User: How can an antibody grip a site where small alanines and exposed backbone lie among charged side chains? The target is a glyoxalase/bleomycin resistance/dioxygenase family protein.

Target sequence: MHANIARYGIILNSENFDECVAFYRDLFGLRELFKRDEDGFRLTCLEYGDGYLMIEQGGKAKSGIKSPEEGSFKLRFNVEDMAEALAKIRAWGIDAVITKNAWGRTINISDPDGNRVGVRDEAGFALQINA

Starting antibody Fv: VH: EVQLQESGPSLVKPSQTLSLTCSVTGDSISINALSWIRKFPGNKLEYMGYIAYNGKTKYHPSLKSRISITRDTSKNQHYLQLSSVTTEDTATYYCANEVYPYWGEGTLVTVSA VL: DIVLTQSPATLSVTPGDSVSLSCRASQSVDDLLHWYQQKSHESPRLLIKYASTRESGIPSRFSGSGSGTDFTLSINSVETEDFGMYFCQQLYQYPYTFGGGTKLEIK

Here is the predicted structure of the unmutated complex.
Amino acid sequence: MHANIARYGIILNSENFDECVAFYRDLFGLRELFKRDEDGFRLTCLEYGDGYLMIEQGGKAKSGIKSPEEGSFKLRFNVEDMAEALAKIRAWGIDAVITKNAWGRTINISDPDGNRVGVRDEAGFALQINA
Amino acid sequence: EVQLQESGPSLVKPSQTLSLTCSVTGDSISINALSWIRKFPGNKLEYMGYIAYNGKTKYHPSLKSRISITRDTSKNQHYLQLSSVTTEDTATYYCANEVYPYWGEGTLVTVSA
Amino acid sequence: DIVLTQSPATLSVTPGDSVSLSCRASQSVDDLLHWYQQKSHESPRLLIKYASTRESGIPSRFSGSGSGTDFTLSINSVETEDFGMYFCQQLYQYPYTFGGGTKLEIK
Repeated sequence: MHANIARYGIILNSENFDECVAFYRDLFGLRELFKRDEDGFRLTCLEYGDGYLMIEQGGKAKSGIKSPEEGSFKLRFNVEDMAEALAKIRAWGIDAVITKNAWGRTINISDPDGNRVGVRDEAGFALQINA
Repeated sequence: EVQLQESGPSLVKPSQTLSLTCSVTGDSISINALSWIRKFPGNKLEYMGYIAYNGKTKYHPSLKSRISITRDTSKNQHYLQLSSVTTEDTATYYCANEVYPYWGEGTLVTVSA
Repeated sequence: DIVLTQSPATLSVTPGDSVSLSCRASQSVDDLLHWYQQKSHESPRLLIKYASTRESGIPSRFSGSGSGTDFTLSINSVETEDFGMYFCQQLYQYPYTFGGGTKLEIK
């Protein structure tokens, strides 16, 4: 028996809920699919490529950047234009740089809860998977 | 799209504070994030500083003790204050959008006794 | 601060000539460099973003090239409306400095 996966999804539990929703929705331009508020428990579901990113109240924020031990997952956004992405991230108020690696270009930032977030050049990624 | 308009006095005396307003229309990032740039006599441009969408500011190090960039998002206005001006602060002052560089028309401010 | 050195300071040309303007950075700025035109009594106008991408509405006679420390703005067949000042700006590292400019003037 095989389950045909129709859609992938990520649930992010966020203490700074409104700030995290704004970060993902507005900085990355993610379409809002739906939201709920049931007895003070809130969630917002955003489009994330062919899947979804659902932000739910909960979790624990850190004022700095969380380590891999504090949060094993790192969200990544592959983009066509790294310089444009950098400009938008900086206009948001995040000091960021493009890091050049042998395999491609990255920008490493954190969300308002301190969760690690990466931006990656799609062209470099496409070369990796076709190599 | 994004429209930027500087306003304020055209003449300021030495030791006073230069105060300018930038009125902005456009998308939410453009409205909330803005830079100030000035052009001296002789065509030299200086990036003075900016305010980001999240309210953080950055200032040119040479101006840090004298400059303040603030905003009122309910009025779609940004403000530049430059204290203790001298004649060397005579310039055309521009507000600009950092992401889609749109420049205002600029306003000439002359610092003269 | 990253210093941008533009050369020449002045270019005197006849309409129809093709020209190249240089911008050299004191350290690598990758491709994070903009080119602006400023005519008398006007605000700067973005021509080329990120070293080589022409801004919407800019004539195809304008082009940009280079990366790292050496950048070039090229104008094929200069037109009379092209005379004015040209500036480069780096967006690699704060503060986002400008070059000293090149004046393009009629010979």

Expert: Such a surface calls for close fit, hydrogen-bond partners and complementary charges. Every structure and binding change described here is a computational prediction rather than a measurement. Numbering is sequential along each chain; antibody residues are marked heavy or light, and the rest are the target's.

User: What does heavy K56R + light Y94R do?

Expert: Heavy K56 grazes target G93, and light Y94 has no stable contact. Predicted affinity is higher, so this variant becomes the working design. Heavy R56 hydrogen-bonds to the G93 backbone and forms a salt bridge with D95, while light R94 only brushes R90 and A91. Light D31 loses its bridge to R105. Arginine's broad hydrogen-bonding head may help at heavy 56, though neither substitution is tested alone.

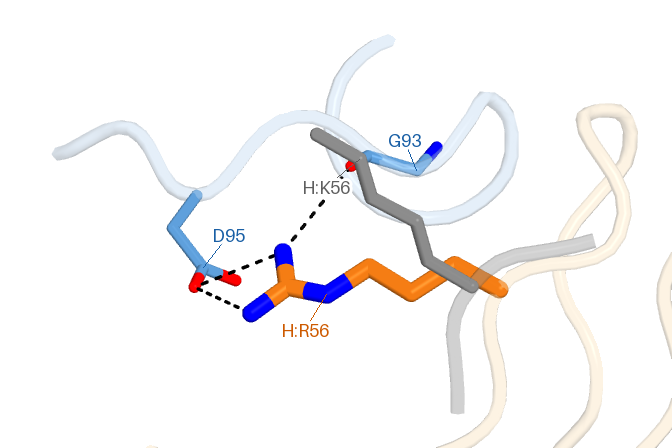
Heavy K56R is shown with the old side chain gray, the new one orange, and target G93 and D95 blue. Only one of the repeated predictions is pictured each time, with dashes for its possible hydrogen bonds; the discussion ignores those that don't recur across predictions.

User: And heavy A33W + light R94L?

Expert: Heavy A33 rests against target A91, and light R94 skims R90 and A91. The variant is a far poorer predicted binder and is dropped. No reliable binding geometry emerges, so crowding by tryptophan is only a guess.

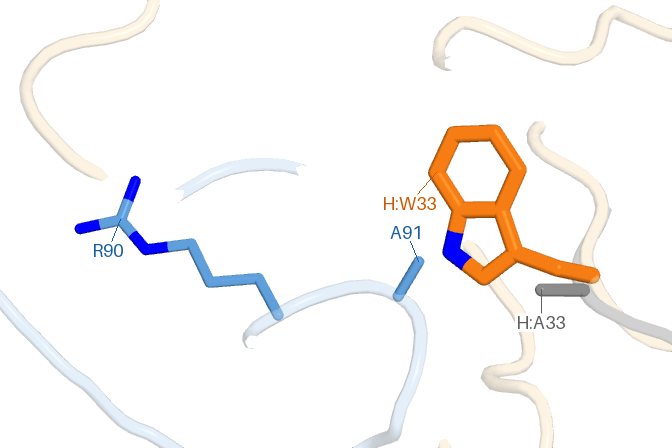
Heavy A33W is shown with target R90 and A91.

User: What about heavy A33I + heavy E98F?

Expert: Both old residues meet target A91, the glutamate only faintly. The pair is expected to reduce affinity greatly, and the working design stands. The complex is too uncertain to assign contacts, though there may be little room for larger side chains here.

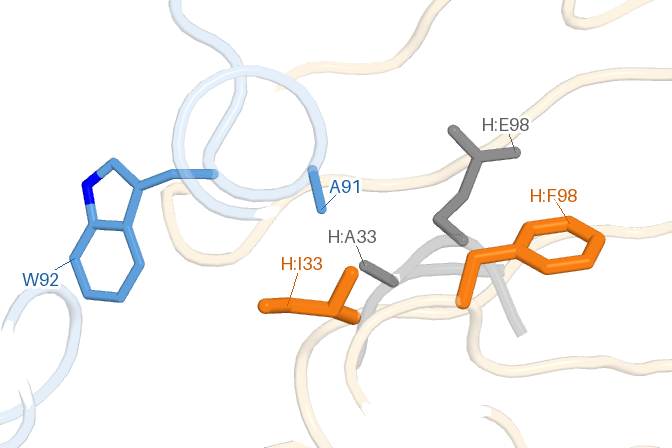
Heavy A33I + heavy E98F appears with target A91 and W92.

User: How does heavy A52E + light D30Y fare?

Expert: Heavy A52 lightly touches target R90 through G93, and light D30 lies against K100 in a salt bridge. This variant is predicted to bind much more weakly and is set aside. Its placement is unreliable, but putting a charge near backbone carbonyls and removing a charge pair could both be costly.

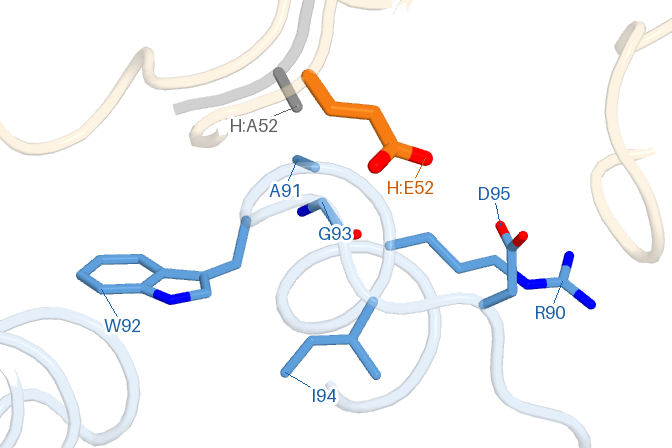
Heavy A52E is laid onto the earlier design's pose, beside target R90 through D95.

User: What happens with heavy N54T + light T53R?

Expert: Heavy N54 hydrogen-bonds to the backbone of target W92, while light T53 has no regular partner. The variant is predicted to bind more tightly, and both substitutions are carried forward. Heavy T54 keeps that bonding and also nestles against W92, and light R53 pairs with D81. Heavy Y50 gains a bond to the R90 backbone, although light L32 and light Y50 lose contacts around A83 and E84. Threonine's methyl group, the new salt bridge or both may account for the gain.

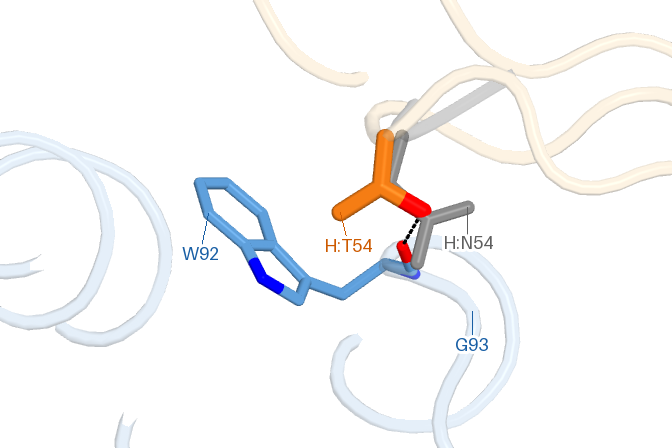
Heavy N54T is shown with target W92 and G93.

User: And light Y50F + light Y92R?

Expert: Light Y50 leans on target A83, and light Y92 bonds to R90 through its own backbone. Predicted affinity is much lower, so neither is kept. Both contacts survive, but light R92 brings a positive charge close to R90, and light D30 loses its bridge to K100. Repulsion is a plausible cause, though the missing hydroxyl at light 50 could contribute.

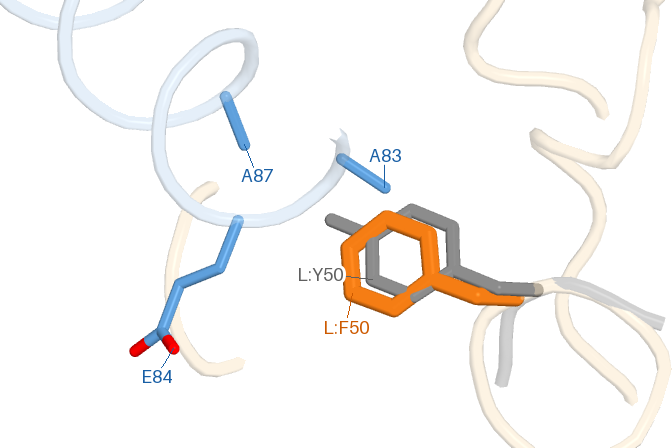
Light Y50F appears with target A83, E84 and A87.

User: What comes of heavy I29F + heavy T54L?

Expert: Heavy I29 just reaches target D26, L27 and A91, while heavy T54 fits against W92 and bonds to its backbone. The result is a poorer predicted binder, which is discarded. Heavy F29 now lies against K88, A91 and W92, but heavy L54 touches W92 without hydrogen bonding. Added nonpolar contact apparently fails to make up for the lost bonds.

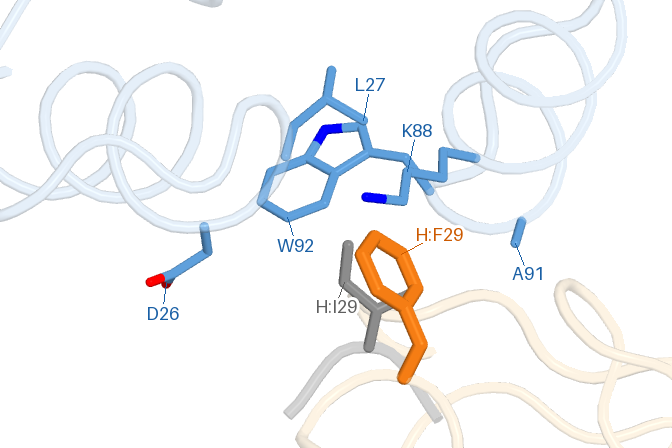
Heavy I29F is shown with target D26, L27, K88, A91 and W92.

User: What about light K49I + light L91Q?

Expert: Light K49, a framework residue, forms a salt bridge with target E84, and the light L91 backbone bonds to R90. These substitutions are expected to reduce affinity sharply and are left out. Light Q91 preserves the backbone bond, whereas light I49 has no lasting contact. Losing the charge pair probably matters, though a polar side chain at light 91 may also fit badly.

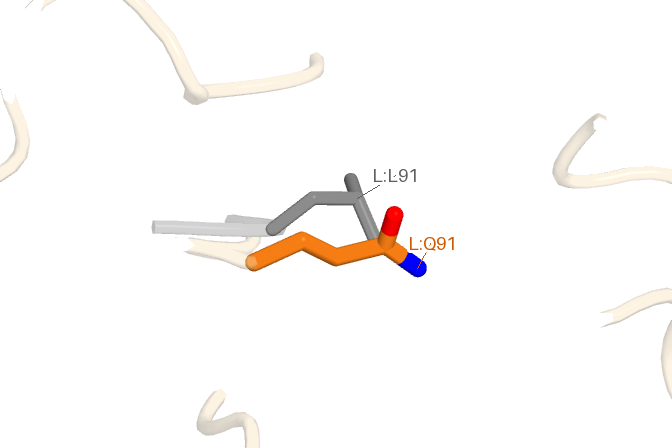
Light L91Q is shown with no target residue near enough to draw.

User: How about heavy N32E + heavy Y53I?

Expert: Heavy N32 makes no consistent contact. Heavy Y53, in CDR-H2, hydrogen-bonds to target D26, bonds backbone to backbone with A91 and rests on W92. This is a better predicted binder and becomes the working design. Heavy I53 keeps the A91 bond and fits against both A91 and W92, although the D26 bond goes, as does heavy T54's backbone-to-backbone bond with W92. Isoleucine may suit this nonpolar patch better. Heavy E32 has no partner, but an indirect effect remains possible.

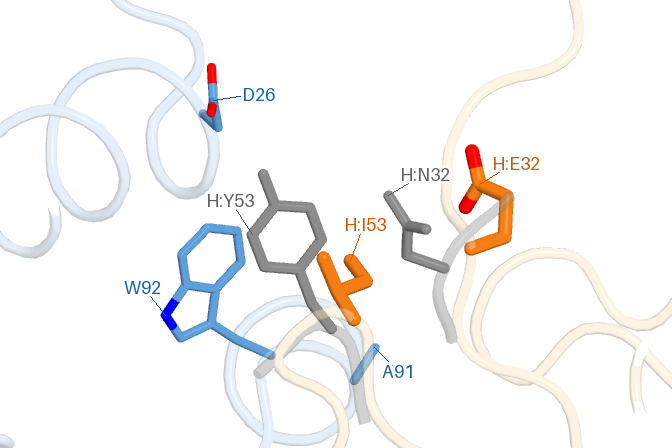
Heavy N32E + heavy Y53I appears with target D26, A91 and W92.

User: What does heavy A33W + heavy K58N do?

Expert: Heavy A33 sits against target A91, and heavy K58 pairs with D95. The variant is predicted to bind far more weakly and is dropped. Heavy W33 still meets A91, but heavy N58 loses D95, which light R94 picks up, and heavy V99 leaves K88. Every enlargement of heavy 33 so far accompanies a large loss, suggesting limited space, although another substitution is always present.

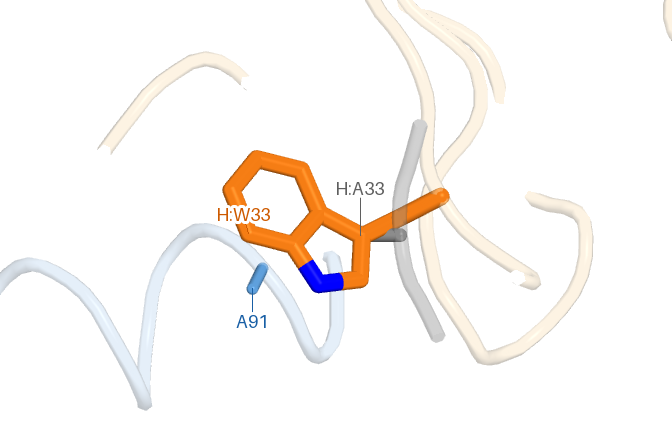
Heavy A33W is shown with target A91.

User: And heavy Y50H + light Y50N?

Expert: The heavy tyrosine bonds to the backbone of target R90, and the light one covers A83 and E84. Predicted affinity is lower, so both tyrosines stay. Heavy H50 scarcely reaches R90, light N50 holds only A83, and light K49 loses its bridge to E84. The shorter side chains seem unable to span the same gaps.

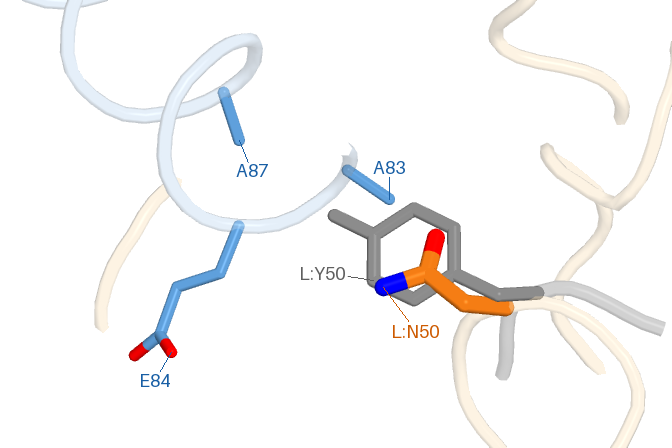
Light Y50N appears with target A83, E84 and A87.

User: What happens with heavy I53P + heavy Y100K?

Expert: Heavy I53 contacts target A91 and W92 and bonds to the A91 backbone, while heavy Y100 grazes K88. The pair is expected to reduce affinity and is not adopted. Heavy P53 keeps only W92, heavy K100 finds no partner, and light D30 parts from target K100, despite some new heavy-chain packing. Proline has no backbone NH to donate, which may explain the missing A91 bond.

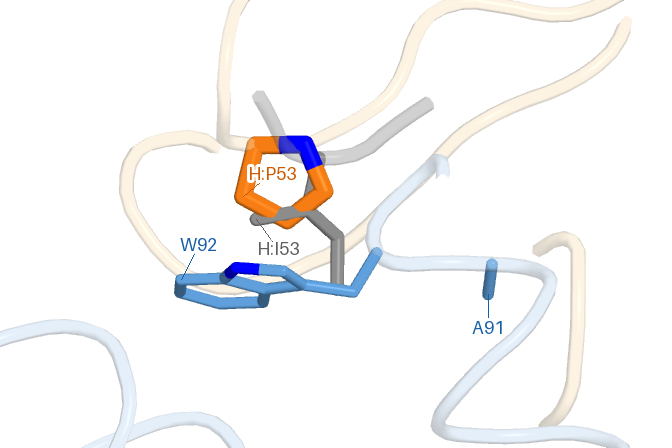
Heavy I53P is shown with target A91 and W92.

User: How does heavy Y50Q + heavy T54A fare?

Expert: Heavy Y50 bonds to the target backbone at R90, and heavy T54 does so at W92, which it also lies against. This variant is a much poorer predicted binder, leaving the working design unchanged. Both new residues make only glancing contact, and heavy V99 loses K88. The likely cost is a loosened hold on the exposed backbone at the helix end.

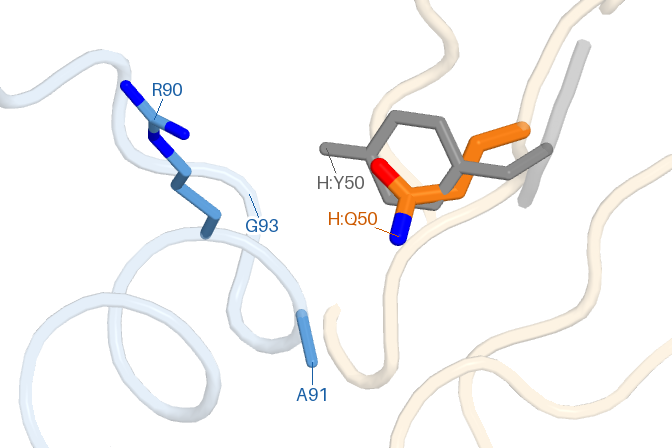
Heavy Y50Q appears with target R90, A91 and G93.

User: What about light L32Y + light L91M?

Expert: Light L32 touches target A83, and the light L91 backbone bonds to R90. Predicted affinity is far lower, and both leucines remain. Light M91 keeps the bond, but light Y32 shifts to L86. Light K49 loses E84, while light R94 gains a bridge to D95. The larger ring may displace the light chain along the helix, though methionine could share the blame.

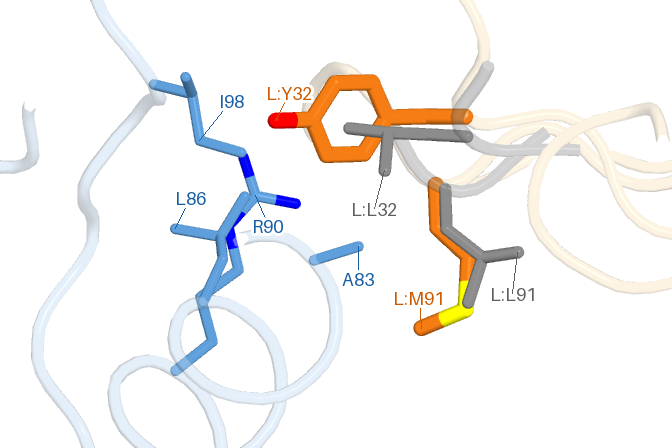
Light L32Y + light L91M is shown with target A83, L86, R90 and I98.

User: And light D30T + light Y50R?

Expert: Light D30 pairs with target K100, and light Y50 lies over A83 and E84. The variant is predicted to bind more weakly and is set aside. Light R50 retains A83 and bridges to D81, but light T30 loses K100 and light K49 loses E84. The new charge pair seemingly cannot replace those given up.

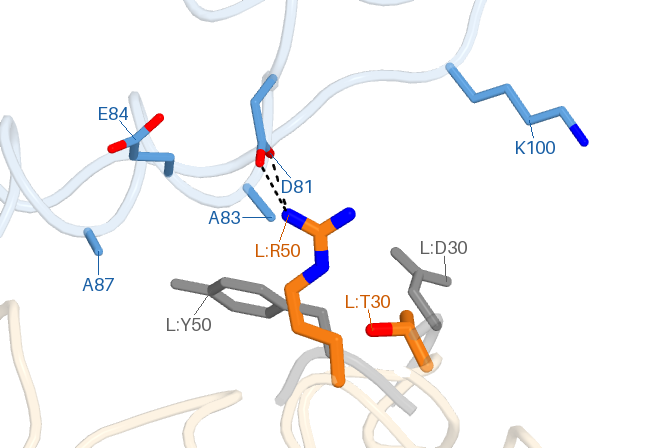
Light D30T + light Y50R appears with target D81, A83, E84, A87 and K100.

User: What does heavy Y100F + light L32T do?

Expert: Heavy Y100 brushes target K88, and light L32 rests on A83. Together the substitutions are expected to reduce affinity, so neither is retained. Both new residues lack a stable contact. Threonine is probably too short to cover A83, and the lost tyrosine hydroxyl may also count.

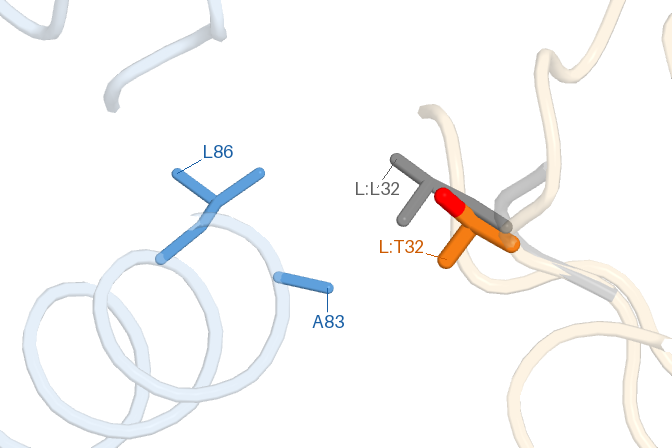
Light L32T is shown with target A83 and L86.

User: How about heavy I53M + light Y96Q?

Expert: Heavy I53 fits against target A91 and W92, with a backbone bond to A91, and light Y96 skims R90. Predicted affinity is lower, and the working design stands. Heavy M53 keeps the bond and W92 but gives up packing with A91, which heavy E98 now meets. Light Q96 has no steady partner. A branched side chain may fit heavy 53 better, or the light-chain ring may support nearby loops.

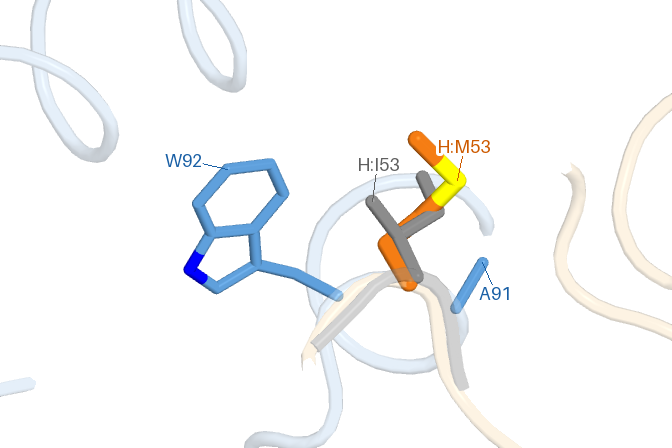
Heavy I53M appears with target A91 and W92.

User: Which design is best overall, and what does this target want?

Expert: The best carries heavy N32E + heavy Y53I + heavy N54T + heavy K56R + light T53R + light Y94R. Its predicted affinity is far higher than the starting design's, and its interface is modelled with confidence.

Final design: VH: EVQLQESGPSLVKPSQTLSLTCSVTGDSISIEALSWIRKFPGNKLEYMGYIAITGRTKYHPSLKSRISITRDTSKNQHYLQLSSVTTEDTATYYCANEVYPYWGEGTLVTVSA VL: DIVLTQSPATLSVTPGDSVSLSCRASQSVDDLLHWYQQKSHESPRLLIKYASRRESGIPSRFSGSGSGTDFTLSINSVETEDFGMYFCQQLYQRPYTFGGGTKLEIK

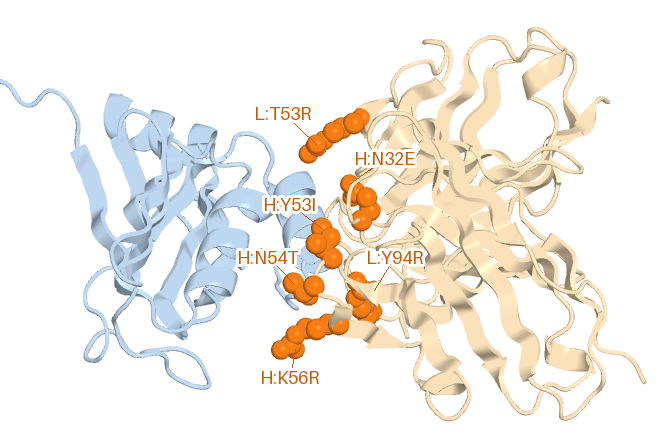
The whole final complex is shown with the target pale blue, the binder pale orange and the substituted side chains as orange spheres.

Because substitutions come in pairs, preferences at single positions are inferences. The predictions favor a close hold on target R90 through G93: small alanine at heavy 33, branched isoleucine at heavy 53, and hydrogen bonds to the target backbone from heavy Y50 and heavy T54. Heavy R56 ends up against G93 and heavy V99 against K88, while the backbones of light L91 and light Y92 engage R90. Leucine at light 32 and tyrosine at light 50 cover A83.

Around this core, the predictions favor opposite charges: heavy K58 with target D95, light D30 with K100, light K49 with E84, and light R53 with D81. They disfavor bulk at heavy 33, a positive charge at light 92, shortening either Y50, and trading established hydrogen bonds to the target backbone for nonpolar bulk at heavy 54.